Engineer: The target is a Mycobacteriales superfamily II DNA helicase, possibly just one domain: MADGPVYVVDRVVTRPGRAKDFIDCYLSEYAPGARERGMSLRAILVSPPIWFTDQTNTVTITWTLPDARAWWEMTWKGRPDASVGQWWDGVAALICTRSRSVAAAPEDVDGLCDV

The starting design is an antibody Fv: VH: QITLKESGPTLVKPTQTLTLTCTFSGFSLRNNRIIVSWIRQPPGKALEWLASINRVDMKLNNPSLKSRLTVTKDTSKNQVVLTMTNMDPVDTATYYCARTFVITDEWWKMDIWGQGTLVTVSS VL: DIQMTQSPSSLSTSVGDRVTITCRASQDIMGYLAWYQQKPGKAPKLLIYAADKLQSGVASRFSGSGSGTDFTFTISSLQPEDVATYFCQQDFSDAWTFGQGTKLEIK

Computed backbone of the complex, before any changes:
Amino acid sequence: MADGPVYVVDRVVTRPGRAKDFIDCYLSEYAPGARERGMSLRAILVSPPIWFTDQTNTVTITWTLPDARAWWEMTWKGRPDASVGQWWDGVAALICTRSRSVAAAPEDVDGLCDV
Amino acid sequence: QITLKESGPTLVKPTQTLTLTCTFSGFSLRNNRIIVSWIRQPPGKALEWLASINRVDMKLNNPSLKSRLTVTKDTSKNQVVLTMTNMDPVDTATYYCARTFVITDEWWKMDIWGQGTLVTVSS
Amino acid sequence: DIQMTQSPSSLSTSVGDRVTITCRASQDIMGYLAWYQQKPGKAPKLLIYAADKLQSGVASRFSGSGSGTDFTFTISSLQPEDVATYFCQQDFSDAWTFGQGTKLEIK
């Protein structure tokens, strides 16, 4: 049964000059596990589009899962896996702040959150 | 207003099967951000999680009770049903159903509980 | 199973006092911890989720902190209506567990 795609968005404000280091760690160390949990990388964006040496960048990473079941499978695999949280703790020196959100296309919202 | 209410027998004999129904309103299991769970509390003792179920019929059971527990849902009736086999006097407890709202894959909150129903297991 | 151990098991203090209750997990649970209030004969009420986030409608005198294995719940100024049992719960693993509770009384 296909609901519409579910998106997981990481927004990371990196410490001054550290955006490239964070992205390298994220893609080499975090992303393989995310793919194994069923996430597909859709986009990774740097804002502003300049590699600052002494200012912060915002890195926005968008993942997709094909439907609600895939999102739950990813969630159940990831939540009790301490290495996921440990990875975020391990890169804390590169980051000012981070947040994660769950999103859907406007036309899919009612189908995913209908009450 | 969001509510959950437990219903079923209040007295069960040893070896019998307990069936409890959680009927809820103000939300639906069609919502992919909802888990409904069963939790029990023996008199004067700690709470014990029993089982959970979500929109996509993914189920978790307390591993120490796994062989005795079945959880099912009827989304159209806003009901979740717990079945627990081979009841024993030590299973005497207040049984609660509760809603967990999943904010993100990282942040969950079990924010609404039913009033509970006392089930006594005795000869 | 992840064991959740609370301290103290009971506490008697005065209105207006600061109350502190601790919860220790047998392994690293990140920040995946909730605090509940339960009054006699009533269902638990969620106060704090994700270790430090206040549930909507809960008074600001309640707070939580901690990460990893050691967590603290605080009532900044005890009120008469806060007489209850308080307990923690982890939702890190796929087998959720609760602390044994701390009974809070007014002296």
């Amino acid at each position: 049964m296909a609901d519409g795609p579910v998106y997981v968005v990481d927004r990371v404000v990196t410490r001054p000059g550290r955006a490239k280091d964070f992205i390298d760690c994220y893609l080499s160390e975090y992303a393989p596990g995310a793919r194994e949990r069923g996430m597909s990388l859709r986009a990774i964006l740097v804002s502003p589009p300049i590699w600052f040496t002494d200012q912060t960048n915002t890195v926005t990473i968008t993942w997709t899962l094909p439907d609600a079941r895939a999102w739950w499978e990813m969630t159940w695999k990831g939540r009790p896996d301490a290495s996921v949280g440990q990875w975020w703790d391990g890169v804390a020196a590169l980051i000012c702040t981070r947040s994660r959100s769950v999103a859907a296309a406007p036309e899919d919202v009612d189908g995913l959150c209908d009450v | 207003q969001i509510t959950l209410k437990e219903s079923g027998p209040t007295l069960v004999k040893p070896t019998q099967t307990l069936t409890l129904t959680c009927t809820f309103s103000g939300f639906s299991l069609r919502n992919n951000r909802i888990i409904v769970s069963w939790i029990r509390q023996p008199p004067g003792k700690a709470l014990e999680w029993l089982a959970s179920i979500n929109r996509v019929d993914m189920k978790l059971n307390n591993p120490s009770l796994k062989s005795r527990l079945t959880v099912t849902k009827d989304t159209s009736k806003n009901q979740v049903v717990l079945t627990m086999t081979n009841m024993d006097p030590v299973d005497t407890a207040t049984y609660y159903c509760a809603r967990t709202f999943v904010i993100t894959d990282e942040w969950w909150k079990m924010d609404i509980w039913g009033q509970g129903t006392l089930v006594t297991v005795s000869s | 199973d992840i064991q959740m151990t609370q301290s103290p098991s009971s506490l008697s203090t005065s209105v207006g006092d600061r109350v502190t209750i601790t919860c220790r997990a047998s392994q690293d649970i990140m920040g995946y911890l909730a605090w509940y209030q339960q009054k006699p004969g009533k269902a638990p009420k969620l106060l704090i989720y994700a270790a430090d986030k206040l549930q909507s409608g809960v008074a600001s005198r309640f707070s939580g902190s901690g990460s990893g294995t050691d967590f603290t719940f605080t009532i900044s100024s005890l009120q008469p209506e806060d007489v209850a049992t308080y307990f923690c719960q982890q939702d890190f693993s796929d087998a959720w567990t609760f602390g044994q509770g701390t009974k809070l009384e007014i002296k």

How does it sit?

Analyst: The complexes are modelled, so every contact and outcome is a prediction rather than a measurement. H: and L: mark the antibody's heavy and light chains, each numbered sequentially; target residues have no prefix. The heavy loops surround the helix bearing W71, W72 and W76 and reach the tail around L112. The light loops cover R79 through G85. This design is our first reference.

Engineer: What happens with H:R30D and L:D91A? H:R30 forms a salt bridge with D114, and L:D91 holds R79 by a salt bridge and a backbone hydrogen bond.

Analyst: The mutant is predicted to diminish binding greatly. No reliable pose emerges, but both mutations remove complementary charges, so either could be responsible.

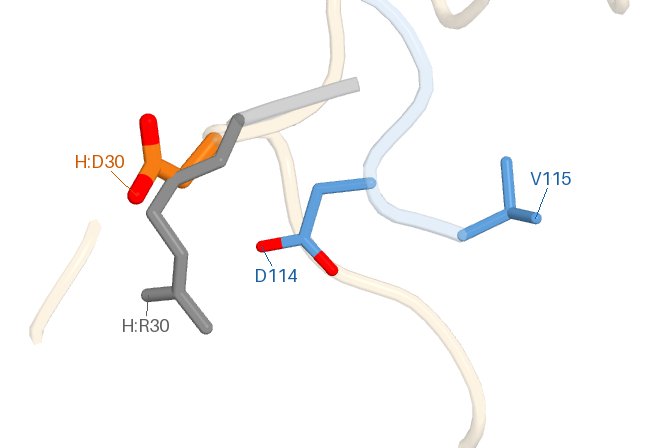
H:R30D is shown near D114 and V115, with the old side chain gray, the new one orange and target residues blue. Only one of the repeated predictions is pictured each time, with dashes for its possible hydrogen bonds; the description keeps to bonds found in a majority of the models.

Engineer: And H:N32L with H:I35F? H:N32 touches A68 and hydrogen-bonds to W72 and, backbone to backbone, L112. H:I35 rests against W72 and W76.

Analyst: Predicted binding diminishes, again without a trustworthy pose. Phenylalanine may crowd the tryptophans, but the two effects aren't separated.

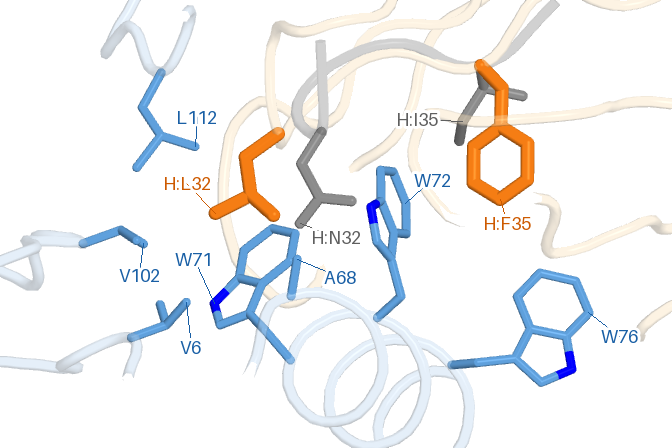
H:N32L and H:I35F appear with A68, W72, W76 and L112.

Engineer: L:M30 lies against A82 and G85. What about L:M30F?

Analyst: It is predicted to boost binding greatly and becomes the reference. Phenylalanine keeps both contacts and adds Q86. A rigid, flat ring probably suits the helix surface left open by G85, which has no side chain. Elsewhere, H:E106 meets R100 and L:D94 meets P80, although L:D28 approaches the like-charged D89.

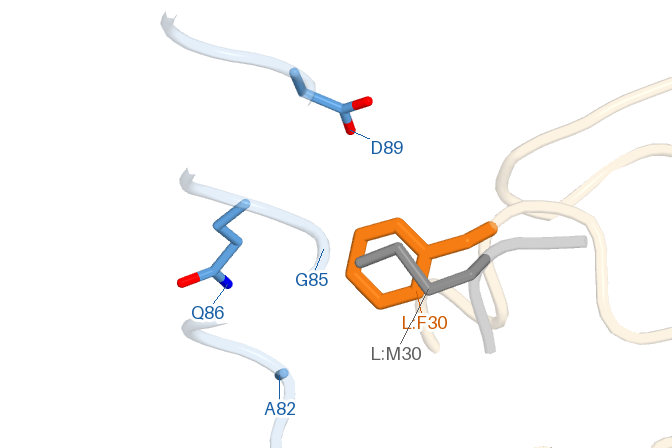
L:M30F is shown with A82, G85, Q86 and D89.

Engineer: How about H:M58E with L:Y32K? The methionine touches W72, E73 and W76, and the tyrosine touches R79.

Analyst: Predicted binding holds steady, so the reference stays. Glutamate hydrogen-bonds to W76 but sits near the negative E73, effects that may cancel. Lysine still lies against R79.

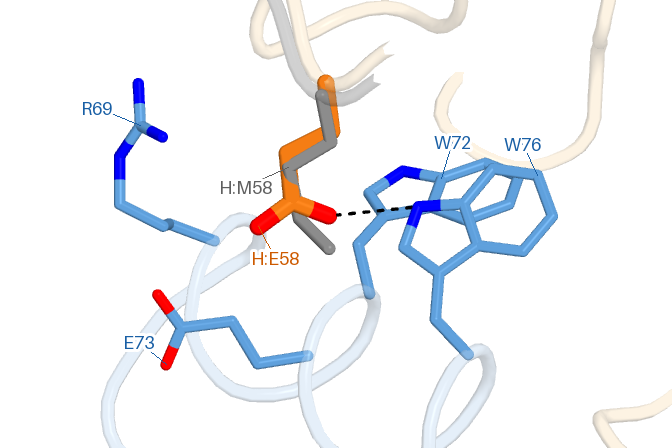
H:M58E appears among R69, W72, E73 and W76.

Engineer: H:R33 grazes C113, and L:D94 rests on P80. What do H:R33E and L:D94Y do?

Analyst: They leave modelled binding about level. Tyrosine keeps P80 and hydrogen-bonds to the W76 backbone, while glutamate only brushes W72. H:N31 loses C113, perhaps offsetting the new bond.

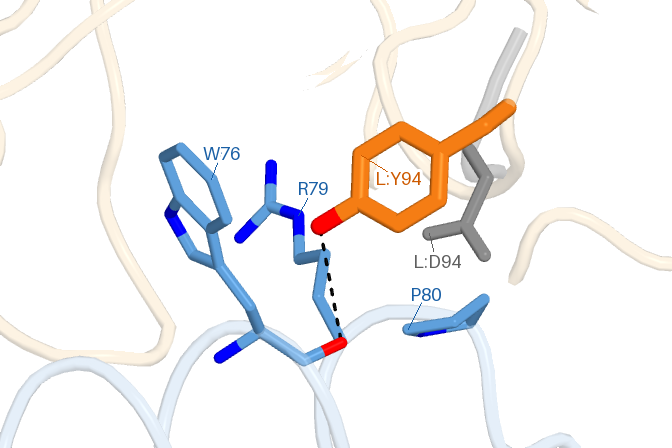
L:D94Y is drawn beside W76, R79 and P80.

Engineer: Consider H:R55S with H:W108F. The arginine pairs with D3 and bonds to the G111 and L112 backbones; the tryptophan contacts T75, W76 and R79.

Analyst: Little change in binding is predicted. Serine trades the arginine's contacts for a hydrogen bond to W72, which H:N32 releases. Phenylalanine retains T75 and R79, suggesting a smaller ring suffices.

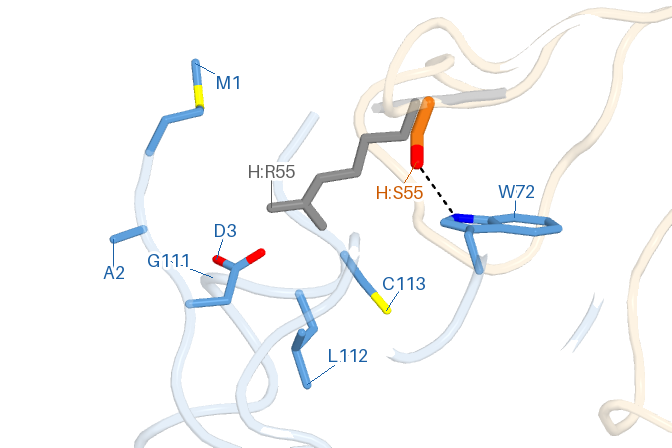
H:R55S is shown with D3, W72, G111 and L112.

Engineer: Suppose H:R55S comes instead with L:D94N, at the P80 contact?

Analyst: Expected binding is again similar. Serine takes over W72 as before, and asparagine keeps P80 while bonding to the W76 backbone. Neither original charge appears essential.

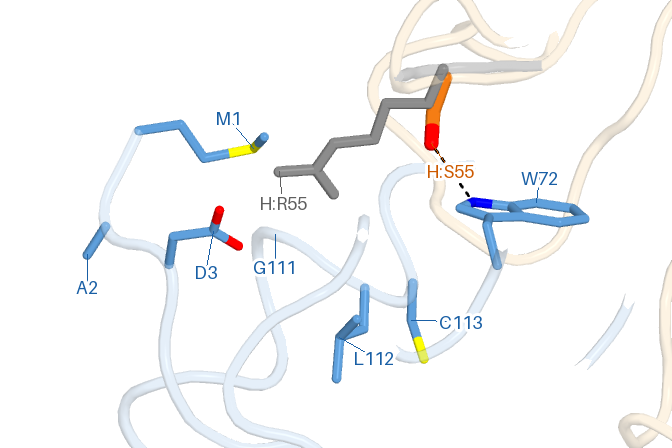
H:R55S appears near D3, W72 and G111 through C113.

Engineer: What if L:D94N accompanies H:N32M? In the reference, H:N32 touches A68, W72 and L112, hydrogen-bonding to the latter two.

Analyst: This mutant is predicted to boost binding, and both mutations enter the reference. Methionine contacts V6, A68, W71, L112 and C113, with backbone bonds to W72 and L112. L:N94 only skims W76 and P80. Fuller occupation of a hydrophobic pocket is a plausible reason, though neither mutation appears alone.

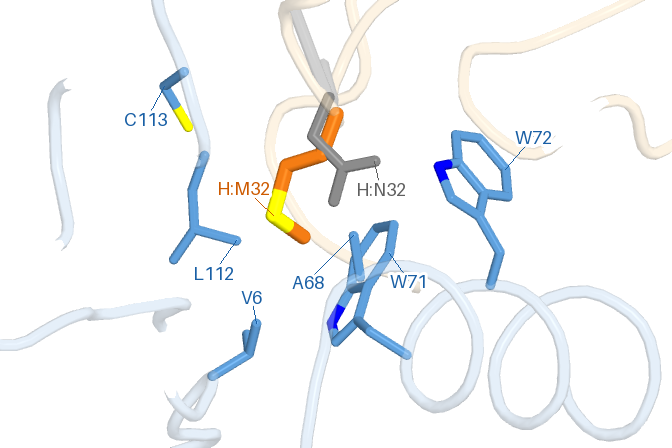
H:N32M is drawn among V6, A68, W71, W72, L112 and C113.

Engineer: H:L60 leans on W76. Does H:L60R matter?

Analyst: Hardly, for predicted binding. Arginine also rests on W76, so its long side chain probably substitutes for leucine.

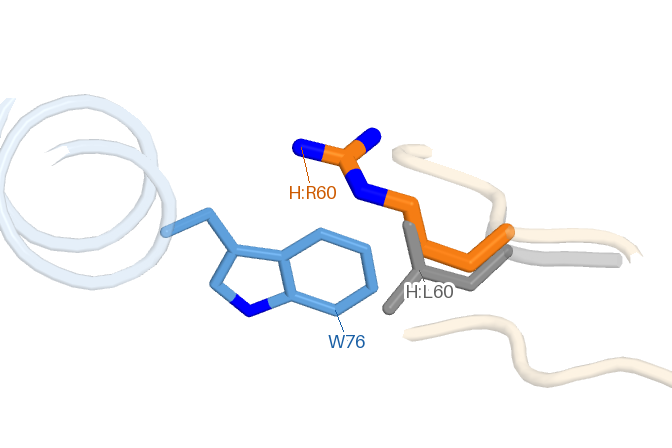
H:L60R is shown beside W76.

Engineer: And H:N31S? The asparagine touches C113 and hydrogen-bonds to its backbone.

Analyst: Computed binding is essentially unchanged. Serine keeps the contact without the bond, which seems dispensable, although contacts also shift elsewhere.

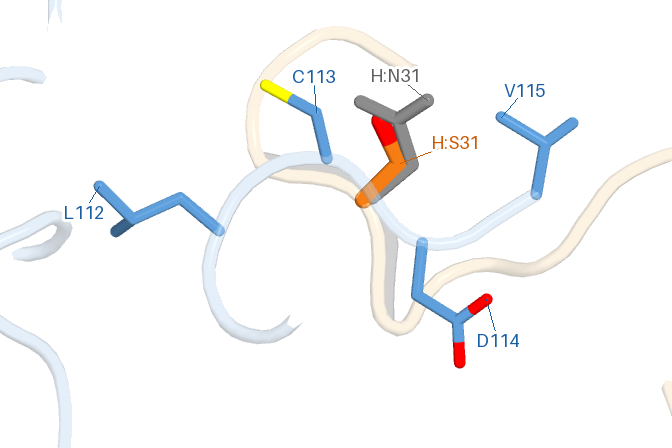
H:N31S appears alongside L112 through V115.

Engineer: What about H:N31K at that C113 contact, plus H:R55Y? Here H:R55 engages D3, A68, G111 and L112.

Analyst: Binding is predicted to stay comparable. Lysine forms a salt bridge with D114, and tyrosine lies against A68 and W72. These may compensate for the lost D3 pairing and hydrogen bonds.

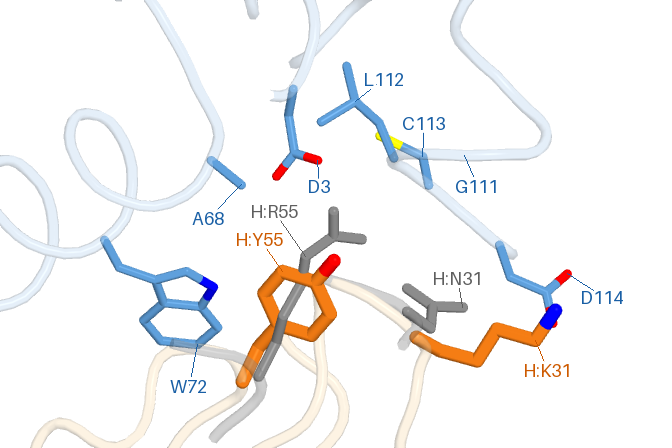
H:R55Y and H:N31K are shown with D3, A68, W72, C113 and D114.

Engineer: H:R33 now rests on C113, while H:W107 scarcely reaches R79. How do H:R33L and H:W107E fare?

Analyst: Together they are predicted to boost binding, giving a new reference. Leucine still touches C113 and glutamate remains marginal at R79, so the contacts don't explain the gain. Reduced positive charge might suit a surface carrying R79, R98 and R100.

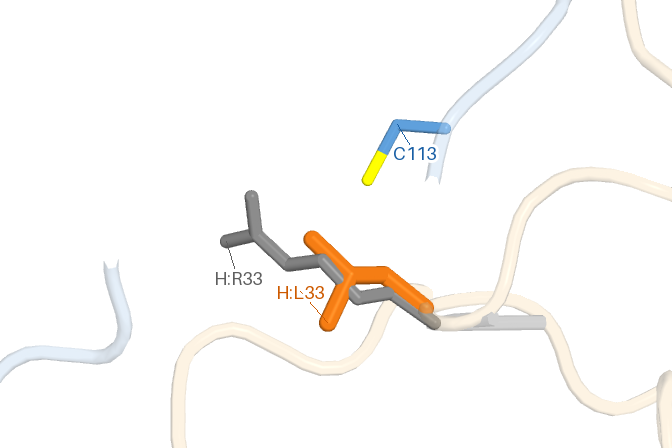
H:R33L is drawn next to C113.

Engineer: Take H:V56E with H:V102Y. H:V56 contacts A68, R69 and W72, and H:V102 contacts W71 and W72.

Analyst: Modelled binding barely moves. Glutamate keeps A68 and R69 but nears the acidic D3. Tyrosine adds T75 and hydrogen bonds to W76 and R79, while H:D105 and H:E106 lose their backbone bonds to R79, possibly an even exchange.

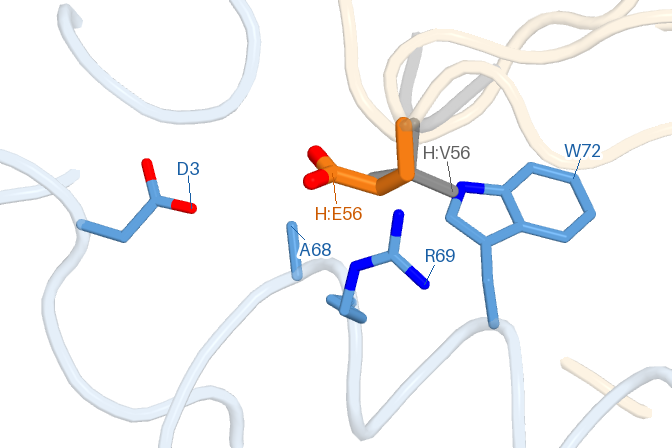
H:V56E appears with D3, A68, R69 and W72.

Engineer: And H:V102W at that same tryptophan pair, with L:N94W, where asparagine touches P80?

Analyst: The pair is predicted to diminish binding. L:W94 spreads across W72, T75, W76, R79 and P80. H:W102 keeps W71 but exchanges W72 for the target's S101 and V102. Meanwhile, H:T104 loses the target's R100 and V102, and H:D105 loses M74. The added bulk may displace the third heavy loop.

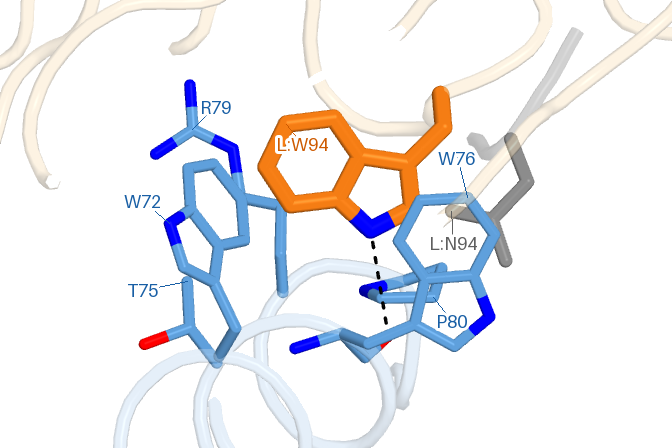
L:N94W is shown with W72, T75, W76, R79 and P80.

Engineer: What of H:R55S with L:K53N? The arginine still engages D3, A68, G111 and L112; the lysine has no consistent partner.

Analyst: The predicted effect on binding is negligible. Serine just brushes W72, and asparagine finds no partner either. Again, the arginine's network looks optional.

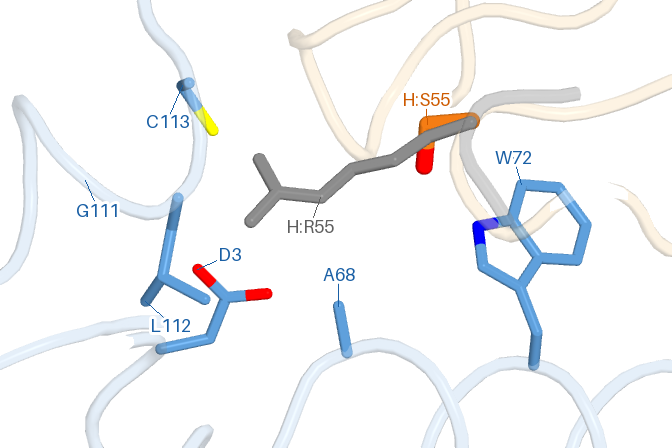
H:R55S is drawn with D3, A68, W72, G111 and L112.

Engineer: How does H:V56E do alone, where valine meets A68, R69 and W72?

Analyst: It roughly matches the reference in predicted binding. Those contacts persist, as does the backbone bond to R69. Repulsion from D3 may balance any attraction to R69.

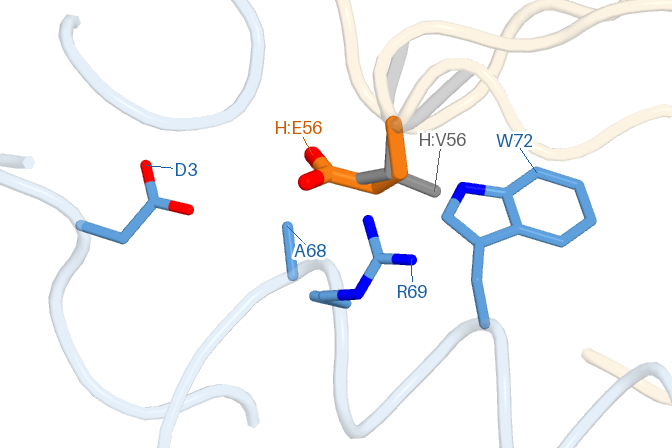
H:V56E is shown among D3, A68, R69 and W72.

Engineer: And H:R30E with H:M32L? H:R30 now only grazes L112 and D114, while H:M32 fills the pocket between V6, A68, W71 and the tail.

Analyst: No appreciable shift in binding is expected. Glutamate skims L112. Leucine keeps V6, A68, W71 and both backbone bonds, apparently enough despite less packing on the tail. This tolerance casts suspicion on L:D91A and H:I35F in the earlier losses, though the backgrounds differ.

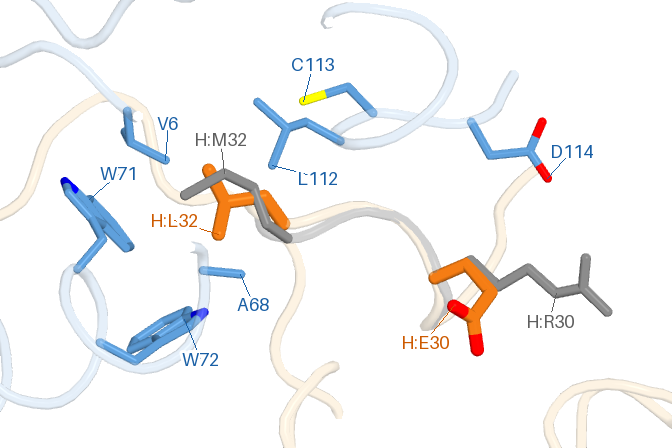
H:M32L and H:R30E appear with V6, A68, W71, L112 and D114.

Engineer: Which design comes out best overall?

Analyst: The reference carrying L:M30F, H:N32M, L:D94N, H:R33L and H:W107E, which together are predicted to boost binding greatly over the start: VH: QITLKESGPTLVKPTQTLTLTCTFSGFSLRNMLIIVSWIRQPPGKALEWLASINRVDMKLNNPSLKSRLTVTKDTSKNQVVLTMTNMDPVDTATYYCARTFVITDEEWKMDIWGQGTLVTVSS VL: DIQMTQSPSSLSTSVGDRVTITCRASQDIFGYLAWYQQKPGKAPKLLIYAADKLQSGVASRFSGSGSGTDFTFTISSLQPEDVATYFCQQDFSNAWTFGQGTKLEIK

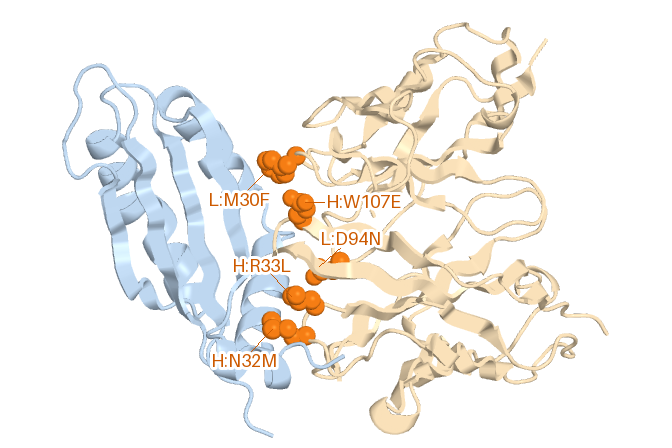
The whole final complex shows the target in pale blue, the binder in pale orange and side chains differing from the start as orange spheres.

Engineer: What does this target want from a binder?

Analyst: The predictions most clearly favor phenylalanine at L:30, against A82, G85 and Q86. With less certainty, because the mutations come paired, they favor methionine or leucine in the pocket at H:32, and leucine at H:33 together with glutamate at H:107.

The best models retain hydrophobic cover over W71, W72 and W76, plus acidic partners for the arginines: L:D91 for R79, H:D105 for R100 and H:E106 for R98. The latter two are never varied. H:31, H:55, H:56 and H:60 tolerate substitution without evident gain.

The predictions caution against removing the R79 and D114 salt bridges together, and against combinations that put phenylalanine at H:35 or tryptophans at both H:102 and L:94. Extra contacts seem to offer little when they cost the third heavy loop its existing ones.